# Mutations in a minibinder directed at a Sulfolobaceae DUF3211 protein

Nonpolar side chains and main-chain polar groups make different demands on a binding partner: the former gain from being shielded from water, whereas the latter need replacement hydrogen bonds when buried. Both occurred at the site considered here, a patch of loop, strand and helix on a DUF3211 domain-containing protein from Sulfolobaceae. All structures and effects on binding described below came from structure prediction, and none was measured in the laboratory.

Target sequence (possibly a single domain of the protein): MEEKIELLGDGFDEKLVAIFSDPNFLLPNLLGAINVDFKENDFRAEVPMSLLFGKGTYVIYGKIISSLNSVIYVINVAGYGPDKGGKIRIDLQKGKVTINVNLSIPIEPINGRVIKSRIKEFKNKANELIRLERIKRKI

Starting sequence of the 81-residue binder: MTPEDRRALRELERLYRRFRETGDPRFIRAFLRRARPLVRKYAGEEGLFSVAYAEQLERQGKIKDFFRDFGRNMIRFFRNQ

In silico complex, binder last:
């Protein structure tokens, strides 16, 4: 699945790298992830999914690569070999955040729509979530 | 659905009922094993993934609450085939 969103805010700048490089902020709010573990640049989390006959979770894990104005999550899906996973790329510009999600996920015809819905929910709430995080982090 | 497939579906319904009546996970294991041919035929690889997920939960001893809905939904799916 692939989804791109843009967030506009007058106060957005490179300091948002600290927020978007934190998987405890990004993965729950963007993907609905739970049970997030993060050590140095390595993360692990569980993402709720629809099964054909019910609901479950899949495990994601990977690395976070940060620069001055970008954050990349390199994502693998546990138990699916190298074919499942992908990247989330966050580009930070003055006044603008661009988020590019490109993921191969389990049961994609169903769960592609689920993830897209969560990304759209995040887009609608993102400016308030970022405002609260900036206060919390004093940035 | 063939008459053989409908007989298999009725067996799945019986196993599900026995699980609901007894709570015995042996009925869950039997259900999942006997469902695989029907799942392969009518639900393809995505259905087989869902069964494998359920089998992993069964091996972890975490399947009872999950299976209540999973088994019902699978039976409903096959009834509509």
């Amino acid at each position: 699945m692939e989804e791109k969103i843009e967030l506009l805010g007058d106060g957005f700048d490179e300091k948002l790298v600290a927020i978007f490089s934190d998987p405890n902020f990004l993965l729950p709010n963007l993907l609905g992830a739970i049970n997030v573990d993060f050590k140095e640049n390595d993360f692990r989390a569980e993402v709720p999914m629809s099964l054909l006959f019910g609901k479950g979770t899949y495990v994601i894990y990977g690395k976070i690569i940060s620069s001055l104005n970008s954050v990349i999550y390199v994502i693998n899906v546990a138990g699916y070999g190298p074919d499942k996973g992908g990247k989330i790329r966050i580009d930070l510009q003055k006044g603008k955040v661009t988020i590019n999600v490109n993921l191969s996920i389990p049961i994609e015809p169903i769960n592609g729509r689920v993830i897209k819905s969560r990304i759209k929910e995040f887009k609608n709430k993102a400016n308030e979530l970022i405002r609260l995080e900036r206060i919390k982090r004093k940035i | 659905m063939t008459p053989e497939d409908r007989r298999a579906l009725r067996e799945l319904e019986r196993l599900y009922r026995r699980f609901r009546e007894t709570g015995d996970p042996r009925f869950i294991r039997a259900f999942l094993r006997r469902a695989r041919p029907l799942v392969r035929k009518y639900a393809g690889e995505e259905g087989l993934f869902s069964v494998a997920y359920a089998e992993q939960l069964e091996r972890q001893g975490k399947i009872k609450d999950f299976f209540r809905d999973f088994g019902r939904n699978m039976i409903r799916f096959f009834r509509n085939q």

The starting binder met the target through helices 3 and 4. At each step, mutations were introduced into the reference, meaning the best design up to that point, and the variant was compared with it.

## Step 1: F31K/A43L/F49S

In binder helix 2, F31 had no consistent target contact and A43 only grazed target L52 and F53. Binder F49, in helix 3, lay against target M49, L51, Y80, P106 and I107. The triple mutant ranked far lower than the starting design and could not be placed reliably on the target. Replacing a broadly engaged aromatic ring with a small hydroxyl-bearing side chain was a plausible cause, but the effects of the three mutations could not be separated.

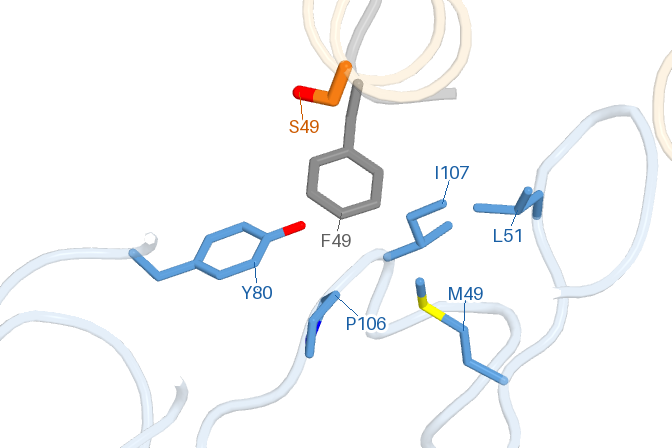
F49S overlaid on the earlier pose near target M49, L51, Y80, P106 and I107, with the old side chain in gray, the new one in orange and target residues in blue. Dashes in these pictures mark polar contacts in a single prediction; the text goes by what most predictions agree on, which may be fewer bonds.

## Step 2: G47I

Binder G47, in helix 3, made only marginal contact with target loop residues L52 and F53. Its replacement by isoleucine was predicted to be beneficial, and the variant became the reference. I47 rested against both residues, probably burying nonpolar surface that glycine had left uncovered. Nearby, binder S50 moved its hydrogen bond from the main chain of target L52 to that of L51 and exchanged side-chain contact with F53 for L51. Binder F70 also gained contact with L51.

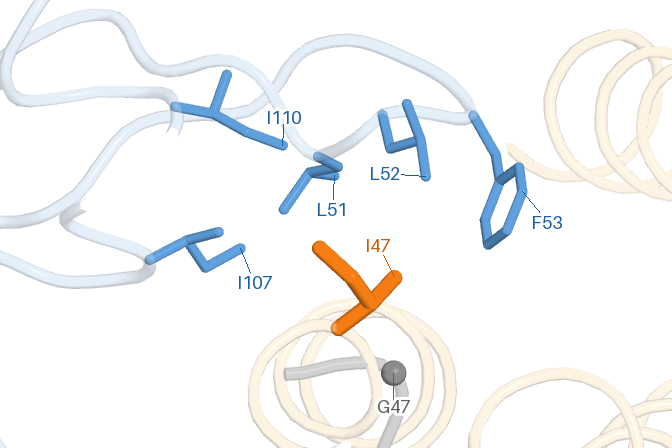
G47I with target L51, L52, F53, I107 and I110.

## Step 3: F77M

The ring of F77, in binder helix 4, sat against target F53. Methionine at this position produced a large predicted loss, and no dependable binding mode emerged. Since methionine is also hydrophobic, the result suggested that the flat, rigid shape of the ring mattered in addition to its nonpolar character.

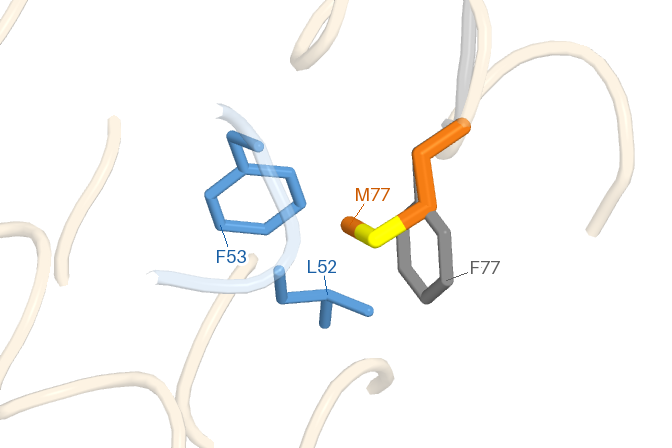
F77M superimposed on the earlier pose, beside target L52 and F53.

## Step 4: Y53Q

Binder Y53, in helix 3, contacted target M49, L51 and G56 and formed a hydrogen bond to the main chain of strand residue T57. The glutamine variant was far inferior by the score, with its position on the target left uncertain. Glutamine can form hydrogen bonds, but it presumably could not replace the broad ring surface that had covered the methionine and leucine.

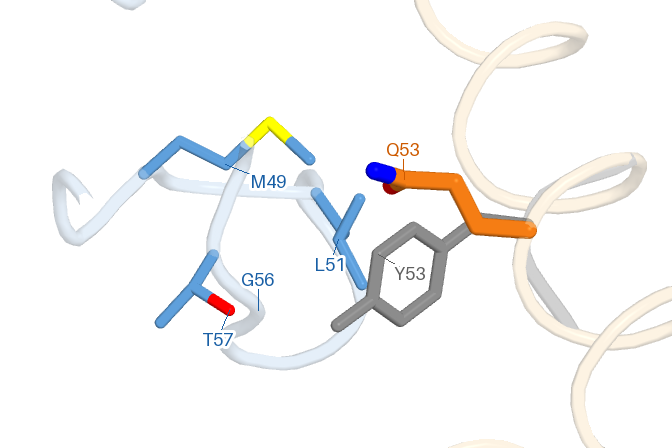
Y53Q laid onto the earlier pose, with target M49, L51, G56 and T57.

## Step 5: F49R

In the reference carrying I47, binder F49 touched target Y80 and I107. Arginine was predicted to destabilize the complex severely, and the model gave no credible arrangement of the two proteins. A charged group is costly to remove from water, and these uncharged neighbors probably offered too little in return.

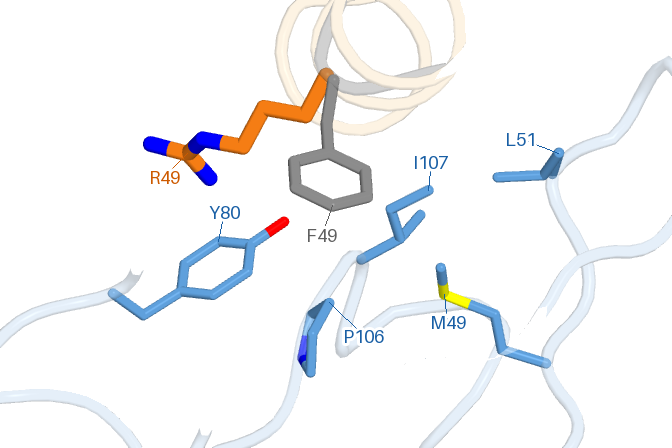
F49R overlaid on the earlier pose, among target M49, L51, Y80, P106 and I107.

## Step 6: Y53W

Tryptophan replaced the binder tyrosine that covered target M49, L51 and G56 and hydrogen-bonded to T57. The variant ranked lower, though the drop was smaller than with glutamine. W53 retained the same partners, including the bond to the T57 main chain, so the contacts did not explain the loss. The larger indole may have fitted the space less comfortably.

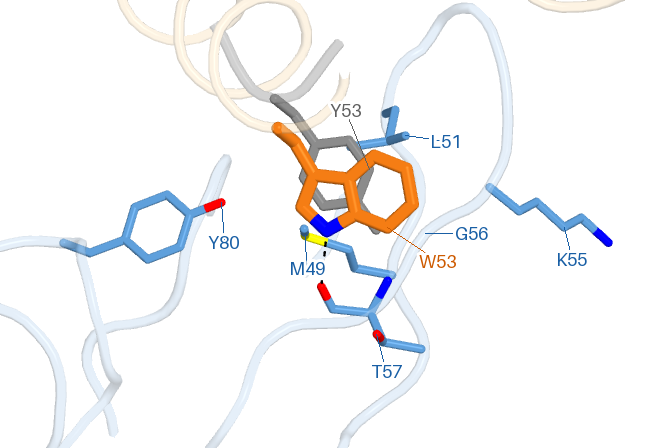
Y53W with target M49, L51, K55, G56, T57 and Y80.

## Step 7: Y53L

Leucine was next substituted for binder Y53, with its nonpolar contacts around target M49 and L51 and its polar link to T57. This mutation was predicted to be strongly deleterious and left the docking unresolved. Leucine has neither a ring nor a side-chain hydrogen-bonding group. Taken with glutamine and tryptophan, it suggested that the position needed both features, preferably in the geometry of tyrosine.

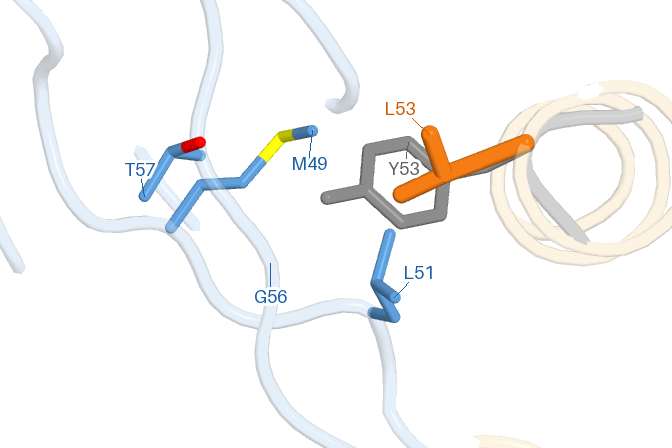
Y53L superimposed on the earlier pose, near target M49, L51, G56 and T57.

## Step 8: F70Y

Binder F70, in helix 4, lay against target L51 and F53. Adding a hydroxyl to its ring gave a predicted gain, and the design carrying both I47 and Y70 became the reference. Y70 kept the contact with F53, no longer touched L51 and formed no identified hydrogen bond to the target. The contacts therefore did not account for the gain, although a polar tip may have suited a partly solvent-exposed ring.

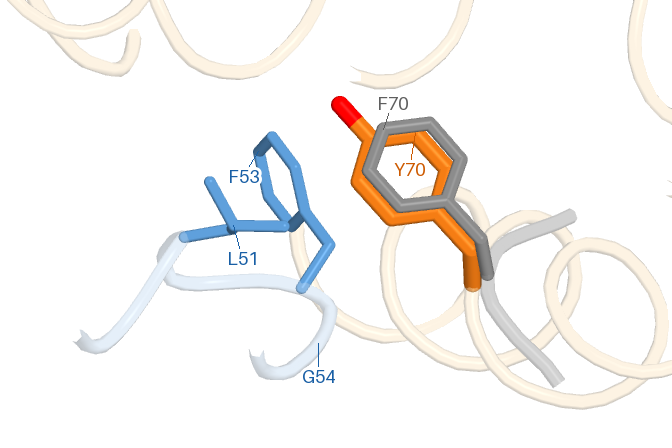
F70Y with target L51, F53 and G54.

## Step 9: E46D/S50Q/N73S

In binder helix 3, E46 rested on target P109, while S50 touched target L51 and hydrogen-bonded to its main chain. N73, in helix 4, made the corresponding side-chain and main-chain contacts with target F53. Together the mutations ranked far below the reference, and no trustworthy pose was obtained. All three residues remained polar but changed in length, which could have displaced the groups that bonded to the loop. No single mutation could be assigned the loss.

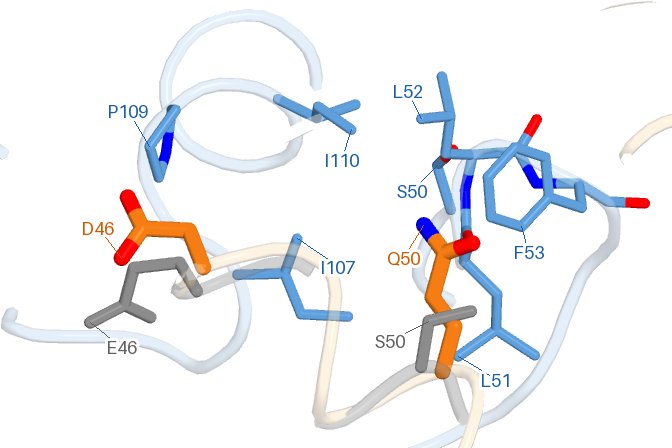
Binder mutations S50Q and E46D laid onto the earlier pose, with target S50, L51, L52, F53, I107, P109 and I110.

## Step 10: Y70N

Binder Y70, whose ring leaned on target F53, was changed to asparagine. A large predicted loss followed, and the binder could not be positioned with confidence. The short amide probably left the target ring poorly covered, implying that polarity was useful here only as an addition to an aromatic side chain, if at all.

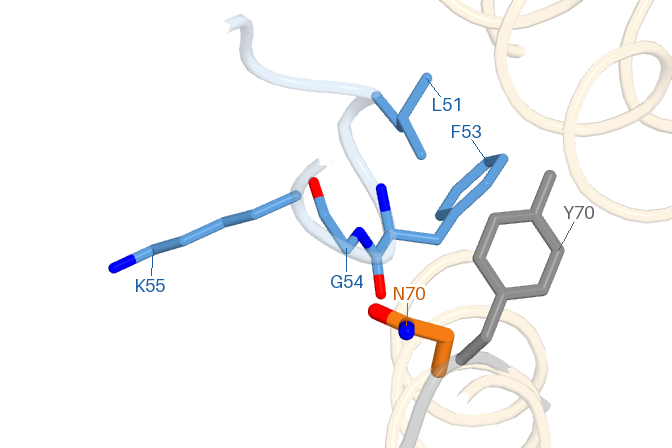
Y70N overlaid on the earlier pose, beside target L51, F53, G54 and K55.

## Step 11: F49N

In the reference at this stage, the remaining partner of binder F49 was target I107. Asparagine was predicted to be highly deleterious. The variant adopted an altered pose in which N49 touched target Y80 and hydrogen-bonded to the main chain of G79. Binder E46 gained a bond from its own main chain to Y80 and another to the main chain of I107, and binder I47 gained contact with I107.

At the same time, binder E46, I47 and Y53 lost their contacts with target P109, I110 and M49, respectively. The new hydrogen bonds apparently did not compensate for the disturbed nonpolar packing, perhaps because they merely replaced bonds to water.

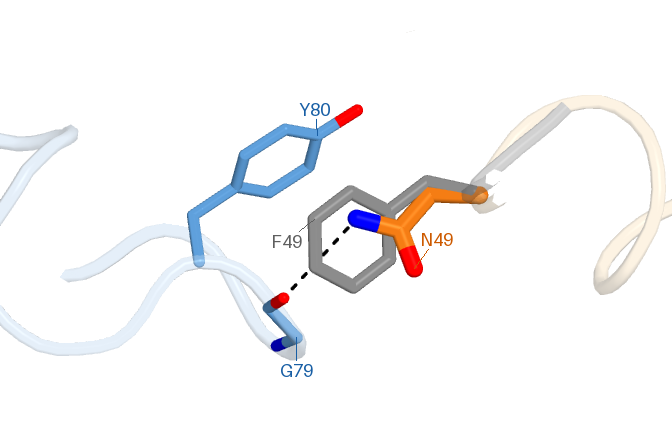
F49N with the old binder laid onto the new pose, near target G79 and Y80.

## Step 12: Y70V

Valine was introduced in place of binder Y70, the helix 4 ring adjoining target F53. By the score the variant was much inferior, and it lacked a well-defined binding mode. Valine is nonpolar but short, and its β-branching is unfavorable in helices. Because asparagine had fared similarly, the more economical explanation was that the position required the reach and surface of an aromatic ring.

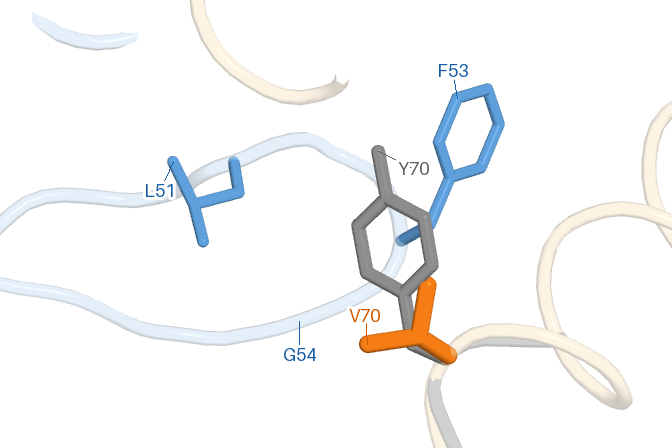
Y70V superimposed on the earlier pose, with target L51, F53 and G54.

## Step 13: S50M

Binder S50 sat against target L51 and hydrogen-bonded to its main chain. Methionine was predicted to destabilize the complex greatly, and the resulting pose was unreliable. The mutation removed the hydroxyl and added bulk close to the target loop, either of which could have been costly. A need for a small polar residue was also consistent with the triple mutant containing S50Q.

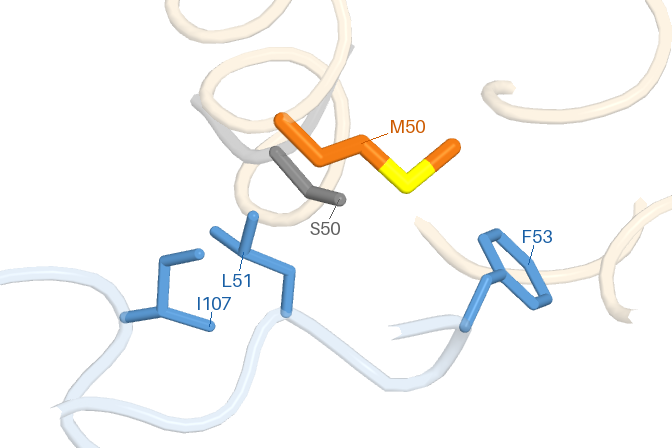
S50M with target L51, F53 and I107.

## Step 14: F66I

Binder F66, in helix 4, covered part of target L51. The isoleucine variant ranked much lower and yielded no convincing complex. The shorter, branched side chain may have failed to reach L51, or may have altered the packing between the binder's own helices.

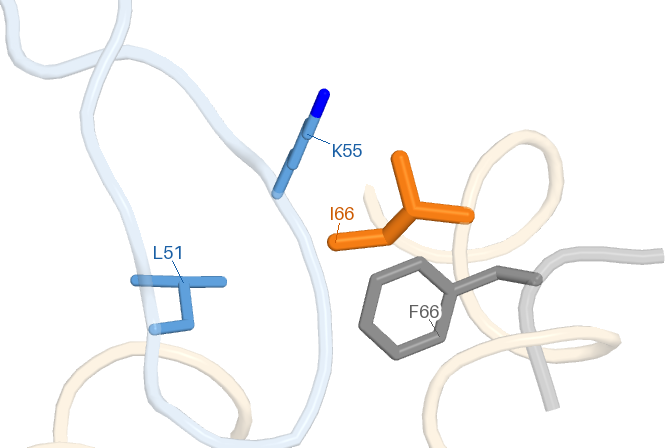
F66I with target L51 and K55.

## Step 15: D69I

Binder D69, also in helix 4, only brushed target F53. Changing it to isoleucine brought a large predicted loss, with no secure placement on the target. So slight a contact did not explain the result. The aspartate might have supported the binder through solvation or charge interactions with its own nearby basic residues.

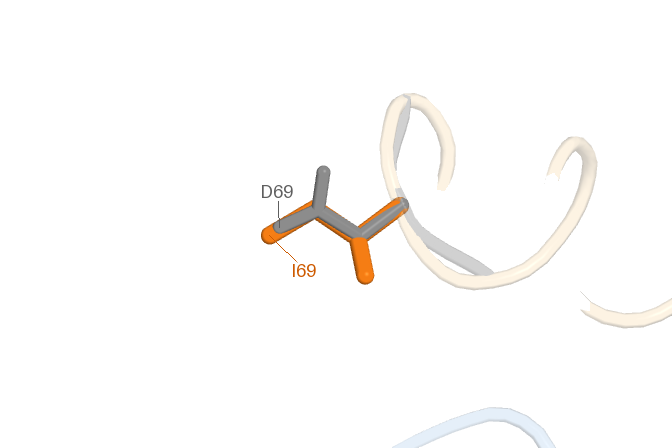
D69I laid onto the earlier pose, with no target residue close enough to be drawn.

## Step 16: R26A/F49I/I63V

Binder R26 in helix 2 and I63 in helix 4 had no persistent target contacts, whereas F49 touched target I107. The combination was predicted to stabilize the complex, and all three mutations were carried into the new reference. I49 contacted both Y80 and I107, while A26 and V63 remained uninvolved in the interface. Unlike serine, arginine and asparagine, isoleucine preserved the nonpolar character of position 49. It was a plausible contributor, but it was not tested alone, and the other mutations could have acted through the binder's fold.

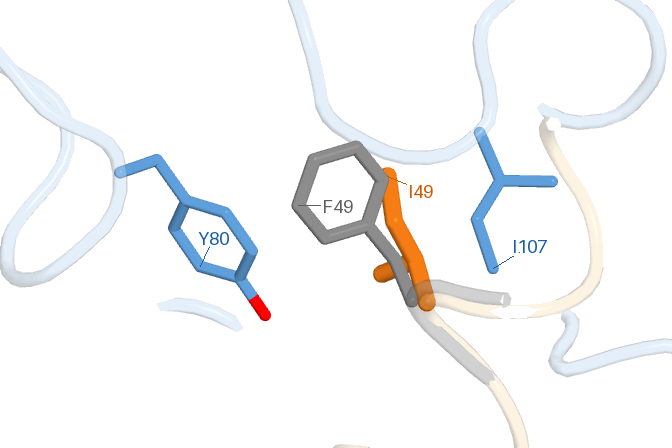
F49I with target Y80 and I107.

## Step 17: R79E

Binder R79, near the end of helix 4, made no sustained contact with the target. The charge reversal was predicted to be essentially neutral, and the reference was kept. E79 likewise had no target partner, consistent with a position that contributed little to recognition.

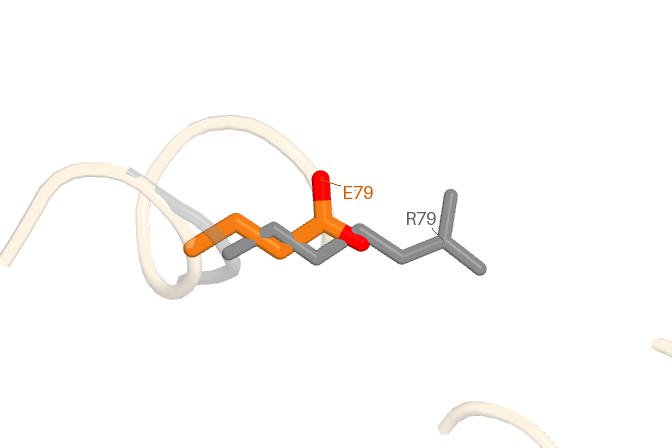
R79E, with no target residue near enough to be drawn.

## Final design and interface requirements

The best design was the reference from step 16, carrying R26A/G47I/F49I/I63V/F70Y. It ranked far higher than the starting binder, and its interface was predicted with confidence.

Final binder sequence: MTPEDRRALRELERLYRRFRETGDPAFIRAFLRRARPLVRKYAGEEILISVAYAEQLERQGKVKDFFRDYGRNMIRFFRNQ

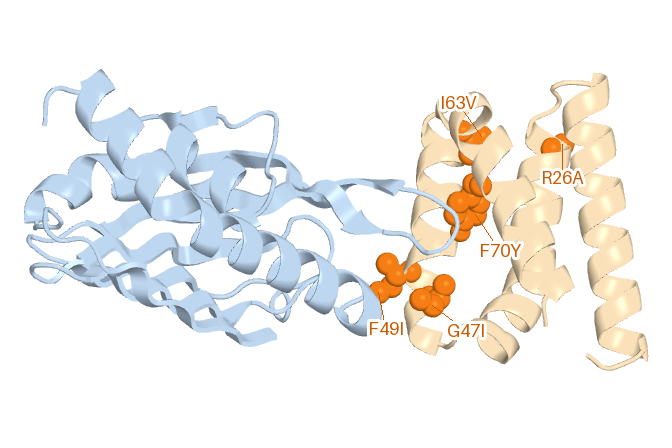
The final complex, with the target in pale blue, the binder in pale orange and side chains that differ from the start as orange spheres.

The predictions favored a largely nonpolar surface fitted around target loop residues L51, L52 and F53. Target F53 was surrounded by binder V39, I47, Y70, N73, M74 and F77, while L51 was met by binder S50, Y53 and F66. Within this surface, the preferred side chains were isoleucine over glycine at binder position 47, phenylalanine at 66 and 77, and an aromatic ring at 70, where tyrosine surpassed phenylalanine. Position 49, facing target Y80 and I107, favored a hydrophobic residue, with isoleucine supported only in combination. Binder E46 extended the contact to target P109.

The favored polar contacts ran to the target main chain, from binder S50 to L51, Y53 to T57 and N73 to F53. Tyrosine was the best residue tried at binder position 53, and serine at 50; N73 was never varied alone. The predictions argued against nonaromatic residues at binder positions 53, 66, 70 and 77, polar or charged residues at 49, added bulk at 50, and isoleucine in place of D69.